User: Here is a nanobody designed against the ribonuclease VapC from the Terrabacteria group. How does it sit on its target?

Target: MKLVDANVLLYAVDRGAEHHRVAKAWLDAAIAGPETVLMPWVSLLAFVRLVTHPSVYEHPLQVGQALDVVDGWLAAAAVVAPEPDARHAARLRELLDATGRGGNLVNDAHLAALALAHRASVVTFHSDFGRFPGVTWERPD

Starting design: QVQLVESGGGLVQAGGSLRLSCAASGSIDSFLAIGWYRQAPGKQRELVAAILLKDILSYADSVKGRFTLSRDNAKNTVYLQMNSLKPEDTAVYYCNVLDEGEYWGQGTQVTVSS

Predicted complex (target, then binder):
Amino acid sequence: MKLVDANVLLYAVDRGAEHHRVAKAWLDAAIAGPETVLMPWVSLLAFVRLVTHPSVYEHPLQVGQALDVVDGWLAAAAVVAPEPDARHAARLRELLDATGRGGNLVNDAHLAALALAHRASVVTFHSDFGRFPGVTWERPD
Amino acid sequence: QVQLVESGGGLVQAGGSLRLSCAASGSIDSFLAIGWYRQAPGKQRELVAAILLKDILSYADSVKGRFTLSRDNAKNTVYLQMNSLKPEDTAVYYCNVLDEGEYWGQGTQVTVSS
């Protein structure tokens, strides 16, 4: 299973972004492929907030357009939006204790906890996930 | 609440350089976006450059190739290196953070003389 970070989603849509072609190619292949693609709502909401925000983009998407993109992803047979289970808070505690930090790592630890629960690899352009014990991650090639 | 302190503005001749700094009260890795906006007299505020999701760099077309974003996570600071400055870059430059809410600095004046 692959769990998708928000930066992959944003790169896949933003034609002007540095990693657009790599992210779009990876995401299109993953959605059409046999392996489950986990798109957590924390990643989907970050995508919607950024692509619609006039302080972020000169020509932002309308909210309906952004949600049409999300609908398209979630309609794919390979795509699932994972939810935290009853052990999610315990996994967060273990991951954040191992780093000795909170604050800016909490959203990354949330993704890491979801990935552990599903035995998934986090797909991201960041390398920050190596700090979480037992979490695998990969960069779109 | 996020507090933002801008510095580095000033007067410079066309073709010159300035480096703006924005020090944030929180960790910049946790913000959805952090960046720079500018407003010239009688004009709308416009995006200059921003970091999205800690790594994605967005630049306005008018500054691409001349301006460079960078950051120092240890200091919770974002920098805007402005090279090859033109009179049309004259504006008040604002730091902006998008997180749970949107936060603005007080602004720093950049004046480019011909």
């Amino acid at each position: 299973m692959k769990l998708v970070d928000a930066n992959v989603l944003l790169y896949a849509v933003d034609r002007g972004a540095e990693h657009h072609r790599v992210a779009k190619a990876w995401l299109d292949a993953a959605i059409a492929g046999p392996e489950t693609v986990l798109m957590p709502w924390v990643s989907l909401l970050a995508f919607v907030r950024l692509v619609t925000h006039p302080s972020v983009y000169e020509h932002p998407l309308q909210v309906g357009q952004a949600l049409d993109v999300v609908d398209g992803w979630l309609a794919a047979a390979a795509v699932v939006a994972p939810e935290p289970d009853a052990r999610h808070a315990a996994r967060l505690r273990e991951l954040l204790d191992a780093t000795g930090r909170g604050g800016n790592l909490v959203n990354d630890a949330h993704l890491a906890a979801l990935a552990l629960a599903h035995r998934a690899s986090v797909v991201t352009f960041h390398s920050d996930f190596g700090r979480f014990p037992g979490v695998t991650w990969e960069r779109p090639d | 609440q996020v507090q933002l302190v801008e510095s580095g503005g000033g007067l410079v001749q066309a073709g010159g350089s300035l480096r703006l700094s924005c020090a944030a009260s929180g960790s910049i890795d946790s913000f959805l976006a952090i960046g720079w906006y500018r407003q010239a007299p009688g004009k709308q505020r416009e995006l200059v450059a921003a970091i999205l999701l800690k790594d994605i760099l967005s630049y306005a077309d008018s500054v691409k190739g001349r301006f460079t974003l960078s950051r120092d996570n240890a200091k919770n600071t974002v920098y805007l290196q402005m090279n090859s400055l033109k009179p049309e870059d004259t504006a008040v430059y604002y730091c902006n953070v998008l997180d749970e809410g949107e936060y603005w600095g007080q602004g720093t004046q950049v004046t480019v003389s011909s």

Reply: Every structure and binding effect described here is computed, not measured. Numbering runs sequentially along each chain, without an antibody scheme.

CDR2 supplies much of the interface. Binder L52, L53 and I56 gather around target L10, K54 forms salt bridges with target D108 and D128, and D55 rests against target H126 and hydrogen-bonds to it. In CDR1, L32 lies against target A46, R49 and L50, while CDR3 reaches target R49, H53 and S55. This design is the current lead until a trial scores above it.

User: What does the replacement D55F do?

Reply: It is predicted to weaken binding. Phenylalanine has no polar group to take over the hydrogen bond to target H126. The variant has no reliable pose, so its new contacts are unknown.

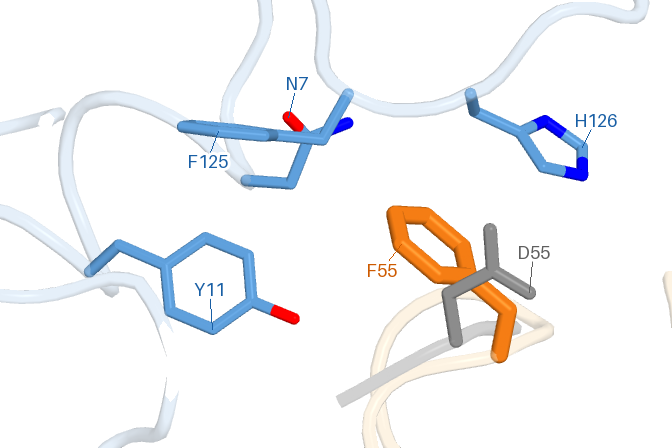
D55F near target Y11, F125 and H126, with the old side chain gray, the new one orange and target residues blue. These views use one predicted model apiece and draw its polar contacts as dashes; the text follows the consensus of the predictions, so the two can differ.

User: And D55N?

Reply: Predicted affinity is lower. Asparagine keeps aspartate's size and can hydrogen-bond, yet the nanobody's placement becomes uncertain. This suggests that the negative charge matters beside target H126.

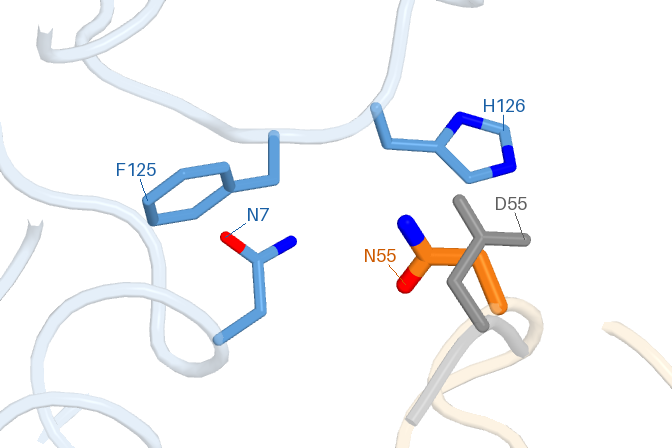
D55N beside target N7, F125 and H126.

User: What about L53F, also in CDR2?

Reply: It scores below the current lead. Leucine nestles among target A6, N7, L10 and L50. A rigid ring may be too bulky there, though no dependable structure shows a clash.

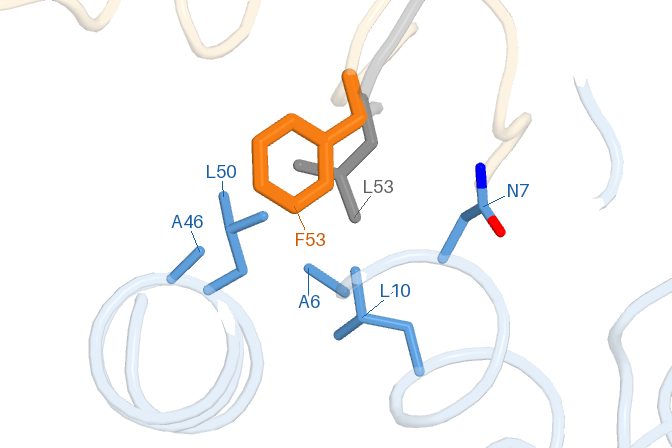
L53F among target A6, N7, L10 and L50.

User: How does S30A in CDR1 fare?

Reply: Predicted binding is essentially unchanged. Alanine lies against target N104 as serine does, so the hydroxyl seems dispensable. The replacement is not kept.

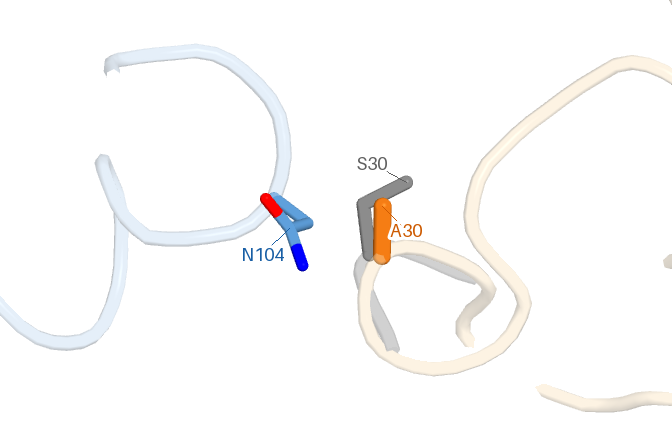
S30A next to target N104.

User: What happens with D55R?

Reply: Predicted binding is reduced. A long, positive side chain replaces the short acid bonded to target H126, and no clear binding mode emerges. That fits a preference for aspartate's charge or size.

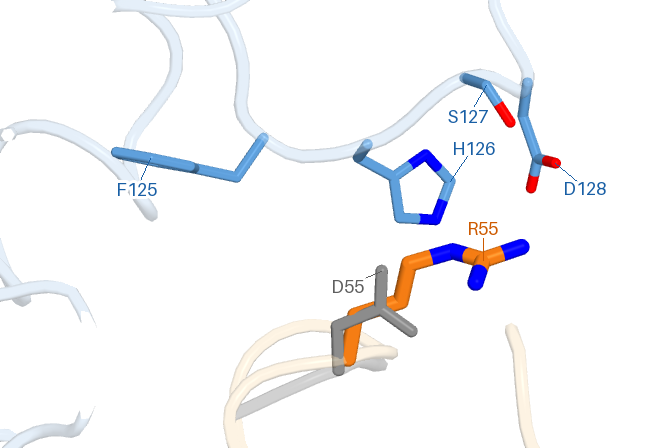
D55R near target F125, H126 and D128.

User: And S27Q, D29Q and D55W together?

Reply: The predicted loss is large, and the pose is unreliable. Binder S27 and D29 in CDR1 only graze target N104, whereas D55 bonds to target H126. Earlier trials make D55W a suspect, but its share cannot be separated.

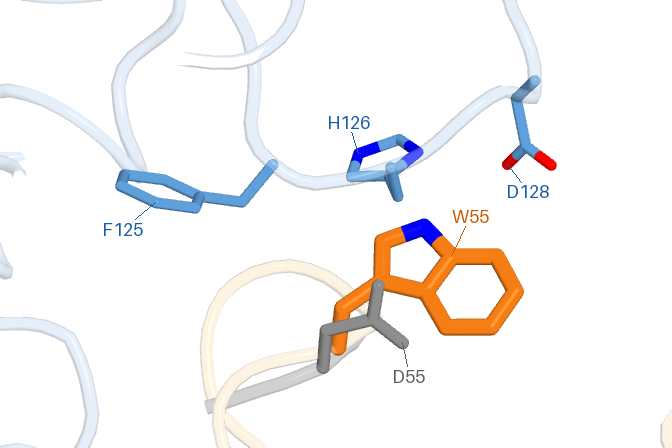
D55W with target F125, H126 and D128.

User: What about S27G, D29Y and L98G?

Reply: This trial scores below the current lead. Glycine removes the CDR3 side chain that leans on target H53, and both glycines may loosen their loops. Without a trustworthy pose, the cause stays open.

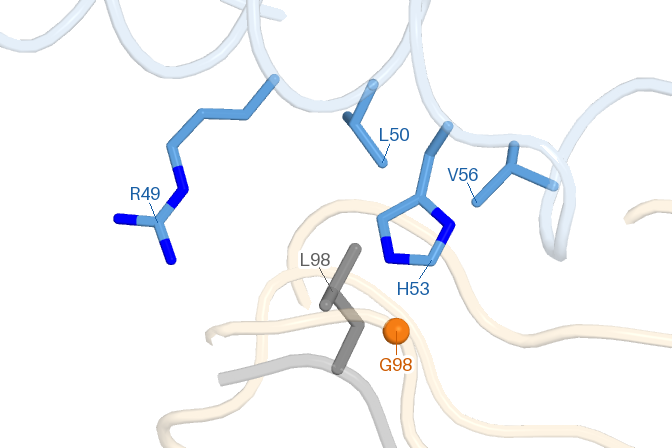
L98G near target R49, L50, H53 and V56.

User: What does D55Y give?

Reply: A predicted loss, with no well-defined complex. Tyrosine can hydrogen-bond, but its large, neutral side chain is probably a poor stand-in for aspartate at target H126.

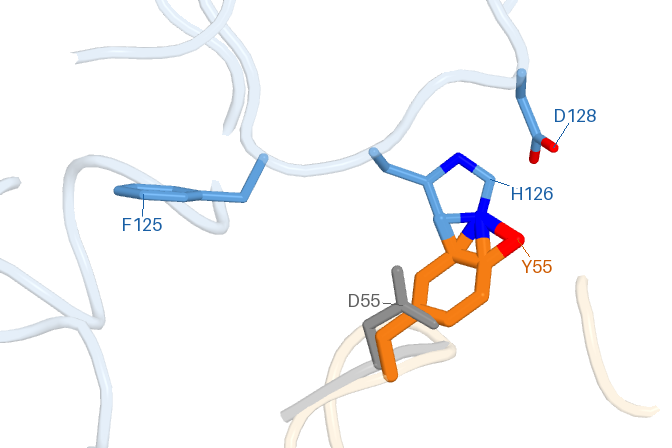
D55Y beside target F125, H126 and D128.

User: How about D29N, L52Y and D99G?

Reply: Together they are predicted to weaken binding. Binder L52 fits against target L10, V56 and Y57, where tyrosine may be crowded. Binder D99 has a backbone hydrogen bond with target R49, which a flexible glycine might unsettle, while D29 makes little contact. The new arrangement is too uncertain to test these ideas.

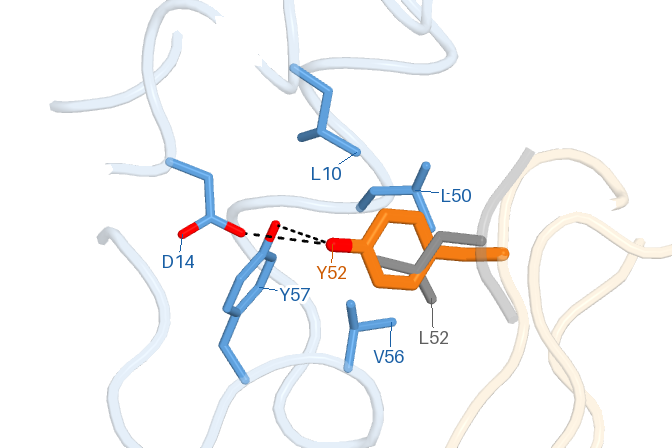
L52Y among target L10, D14, V56 and Y57.

User: And L32I?

Reply: Predicted affinity is lower, and the new contacts cannot be assigned. Isoleucine is just as hydrophobic but branches closer to the backbone, which may not suit the space by target A46, R49 and L50.

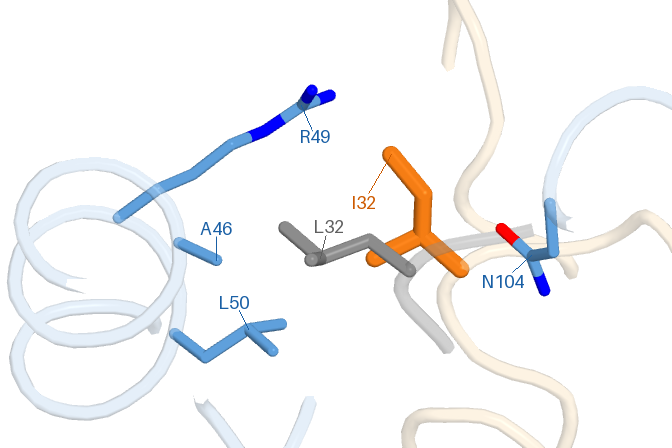
L32I near target A46, R49 and L50.

User: What does K54Y do?

Reply: It reduces predicted binding and leaves the pose in doubt. Neutral tyrosine cannot reproduce lysine's salt bridges with target D108 and D128, a plausible cause.

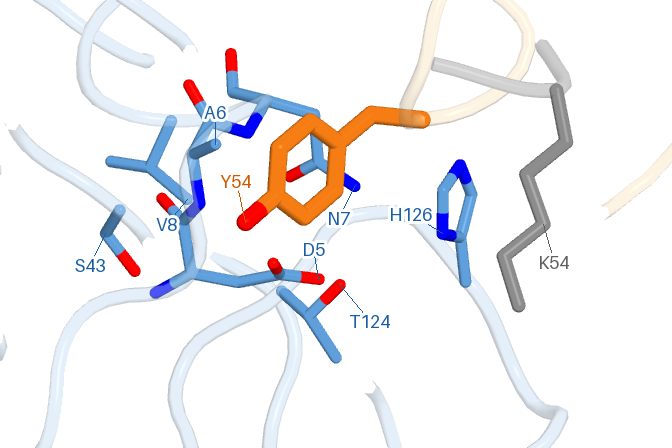
K54Y laid onto the earlier design's pose, near target D5, N7, T124 and H126.

User: What about D29Y, L98W and D99L?

Reply: The trio scores about level with the current lead and is not kept. Binder Y29 reaches target D128, W98 covers target R49 as well as H53, and L99 gives up the backbone bond with R49. Elsewhere, binder S58 and D61 gain hydrogen bonds, while E102 loses its bond to target S55. These shifts may cancel.

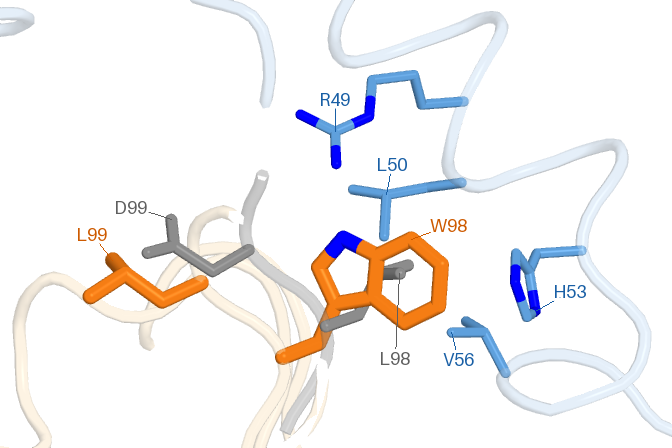
L98W and D99L near target R49, L50 and H53.

User: And L52P, S58N and L98H?

Reply: Predicted binding is reduced, with no settled placement. Proline may distort CDR2 where leucine meets target L10, V56 and Y57, and histidine offers target H53 a more polar neighbor. Binder S58 only brushes target V56 beforehand. No single replacement can be blamed.

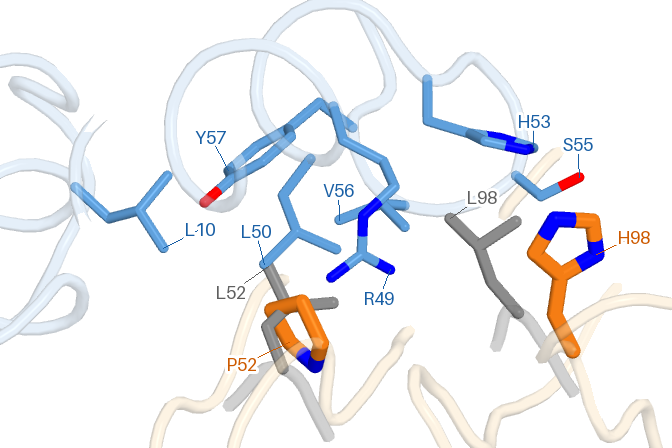
L52P and L98H with target L10, H53, V56 and Y57.

User: What happens with E102Q in CDR3?

Reply: It scores far above the starting design and becomes the current lead. Glutamine keeps the hydrogen bond to target S55 while shedding a negative charge. Framework L47 now meets target V56 and E58, and binder S58 bonds to the backbone of V56, although binder L53 loses its backbone bond with target H126. Neutralizing the charge may let this face settle against the target loop, but the local contact alone does not explain so large a predicted gain.

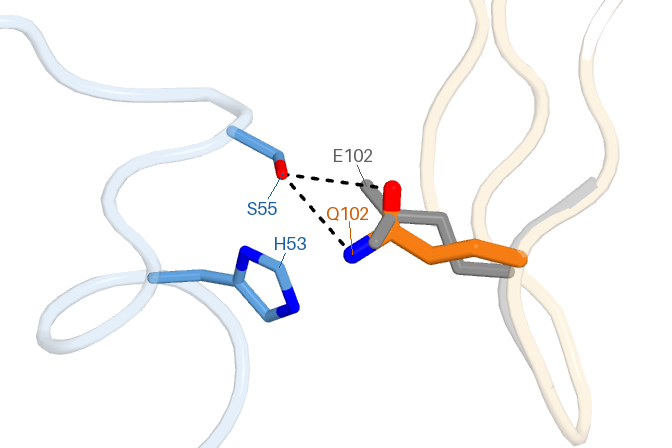
E102Q beside target H53 and S55.

User: With Q102 in place, what does S30Y do?

Reply: Predicted affinity stays about the same, so the current lead stands. Tyrosine extends the contact from target N104 to L105, and binder L53 regains its bond with target H126, without evident benefit.

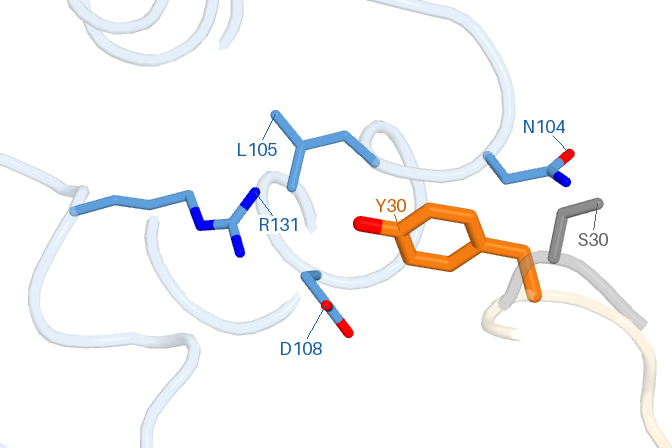
S30Y near target N104, L105, D108 and R131.

User: And S30Y combined with L32E and K54R?

Reply: Predicted binding is improved, and all three join the current lead. Binder E32 keeps leucine's contacts with target R49 and L50 and adds a salt bridge to R49. Binder R54 preserves the bridge to target D108 and the contact with H126. Binder Y30 touches target G103 and N104, forming a backbone hydrogen bond with the latter. Meanwhile, binder L52 leaves target L10, and binder D99 loses its bond with R49. The new charge pair is an appealing explanation, but no trial isolates it.

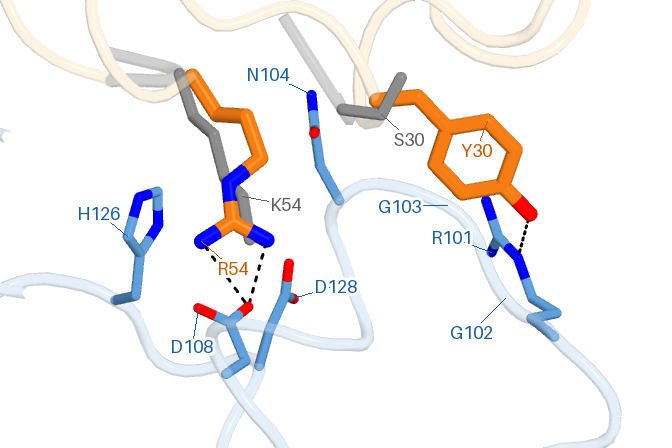
K54R and S30Y with target G103, N104, D108, H126 and D128.

User: What about D55E, Y59M and D99E?

Reply: They bring a predicted loss and are dropped. In the current lead, binder D55 hydrogen-bonds to target Y11; glutamate keeps that bond and also touches target F125. Binder M59, like tyrosine, only skims target E58, and binder E99 loses a faint contact with target N104. These contacts do not explain the result.

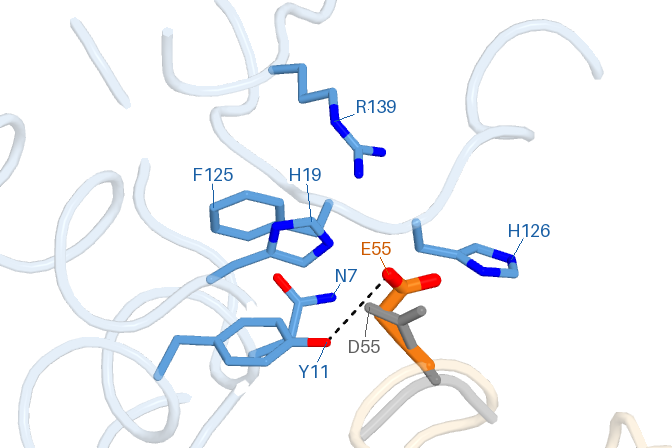
D55E near target Y11, F125 and H126.

User: How does D29F fare?

Reply: Predicted affinity is higher, making this the current lead. Aspartate only grazes target N104, and phenylalanine has no consistent target contact. Elsewhere, binder L52 returns to target L10, and binder L47 trades target E58 for S55. Binder Y37 loses a hydrogen bond to S55, and binder E32 sits less snugly on target R49. The effect is probably indirect, perhaps through CDR1's shape or the removed charge.

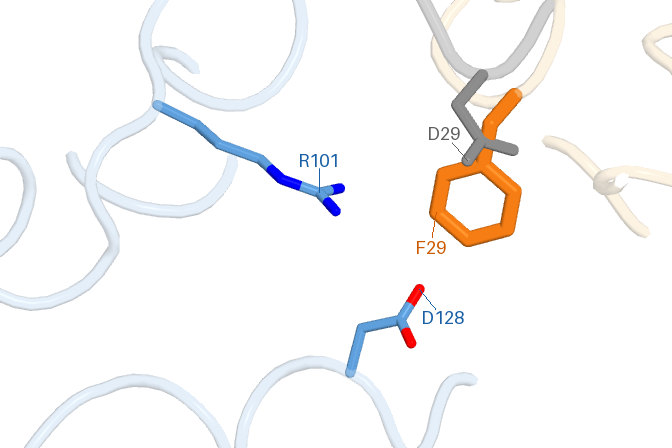
D29F with target R101 and D128.

User: Which design is best overall?

Reply: The one carrying D29F, S30Y, L32E, K54R and E102Q. It scores far above the start, and its interface is modelled with confidence.

Final design: QVQLVESGGGLVQAGGSLRLSCAASGSIFYFEAIGWYRQAPGKQRELVAAILLRDILSYADSVKGRFTLSRDNAKNTVYLQMNSLKPEDTAVYYCNVLDEGQYWGQGTQVTVSS

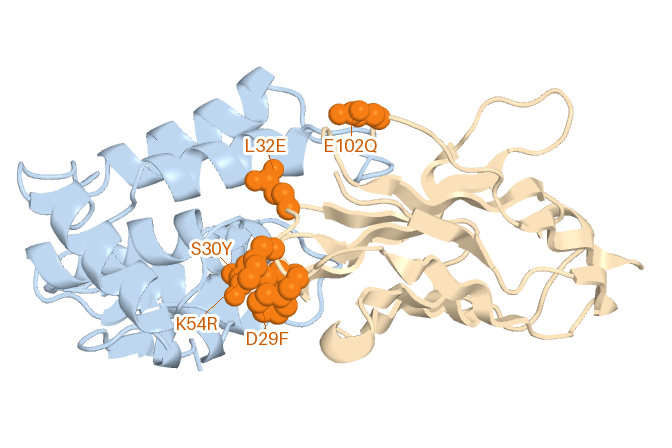
The whole final complex, with the target pale blue, the binder pale orange and side chains that differ from the start as orange spheres.

User: What does this target want from a binder?

Reply: The predictions favor an aliphatic core of binder L52, L53 and I56 around target L10. Beside it, they favor a positive side chain at binder position 54 for target D108 and D128, and aspartate at 55 for target Y11 and H126. Glutamate at 32 complements target R49, though its support comes only alongside Y30 and R54.

Binder Y37, L47, S58, D61 and L98 hold the target loop from H53 to H59 through nonpolar contacts and hydrogen bonds. At the edges, neutral Q102 and F29 are preferred to the original acids, and position 30 tolerates small or large side chains.

The predictions argue against aromatic rings at binder positions 53, 54 and 55, asparagine or arginine at 55, and isoleucine at 32. Tyrosine or proline at 52 and glycine or histidine at 98 are also suspect, though they appear only in combined trials.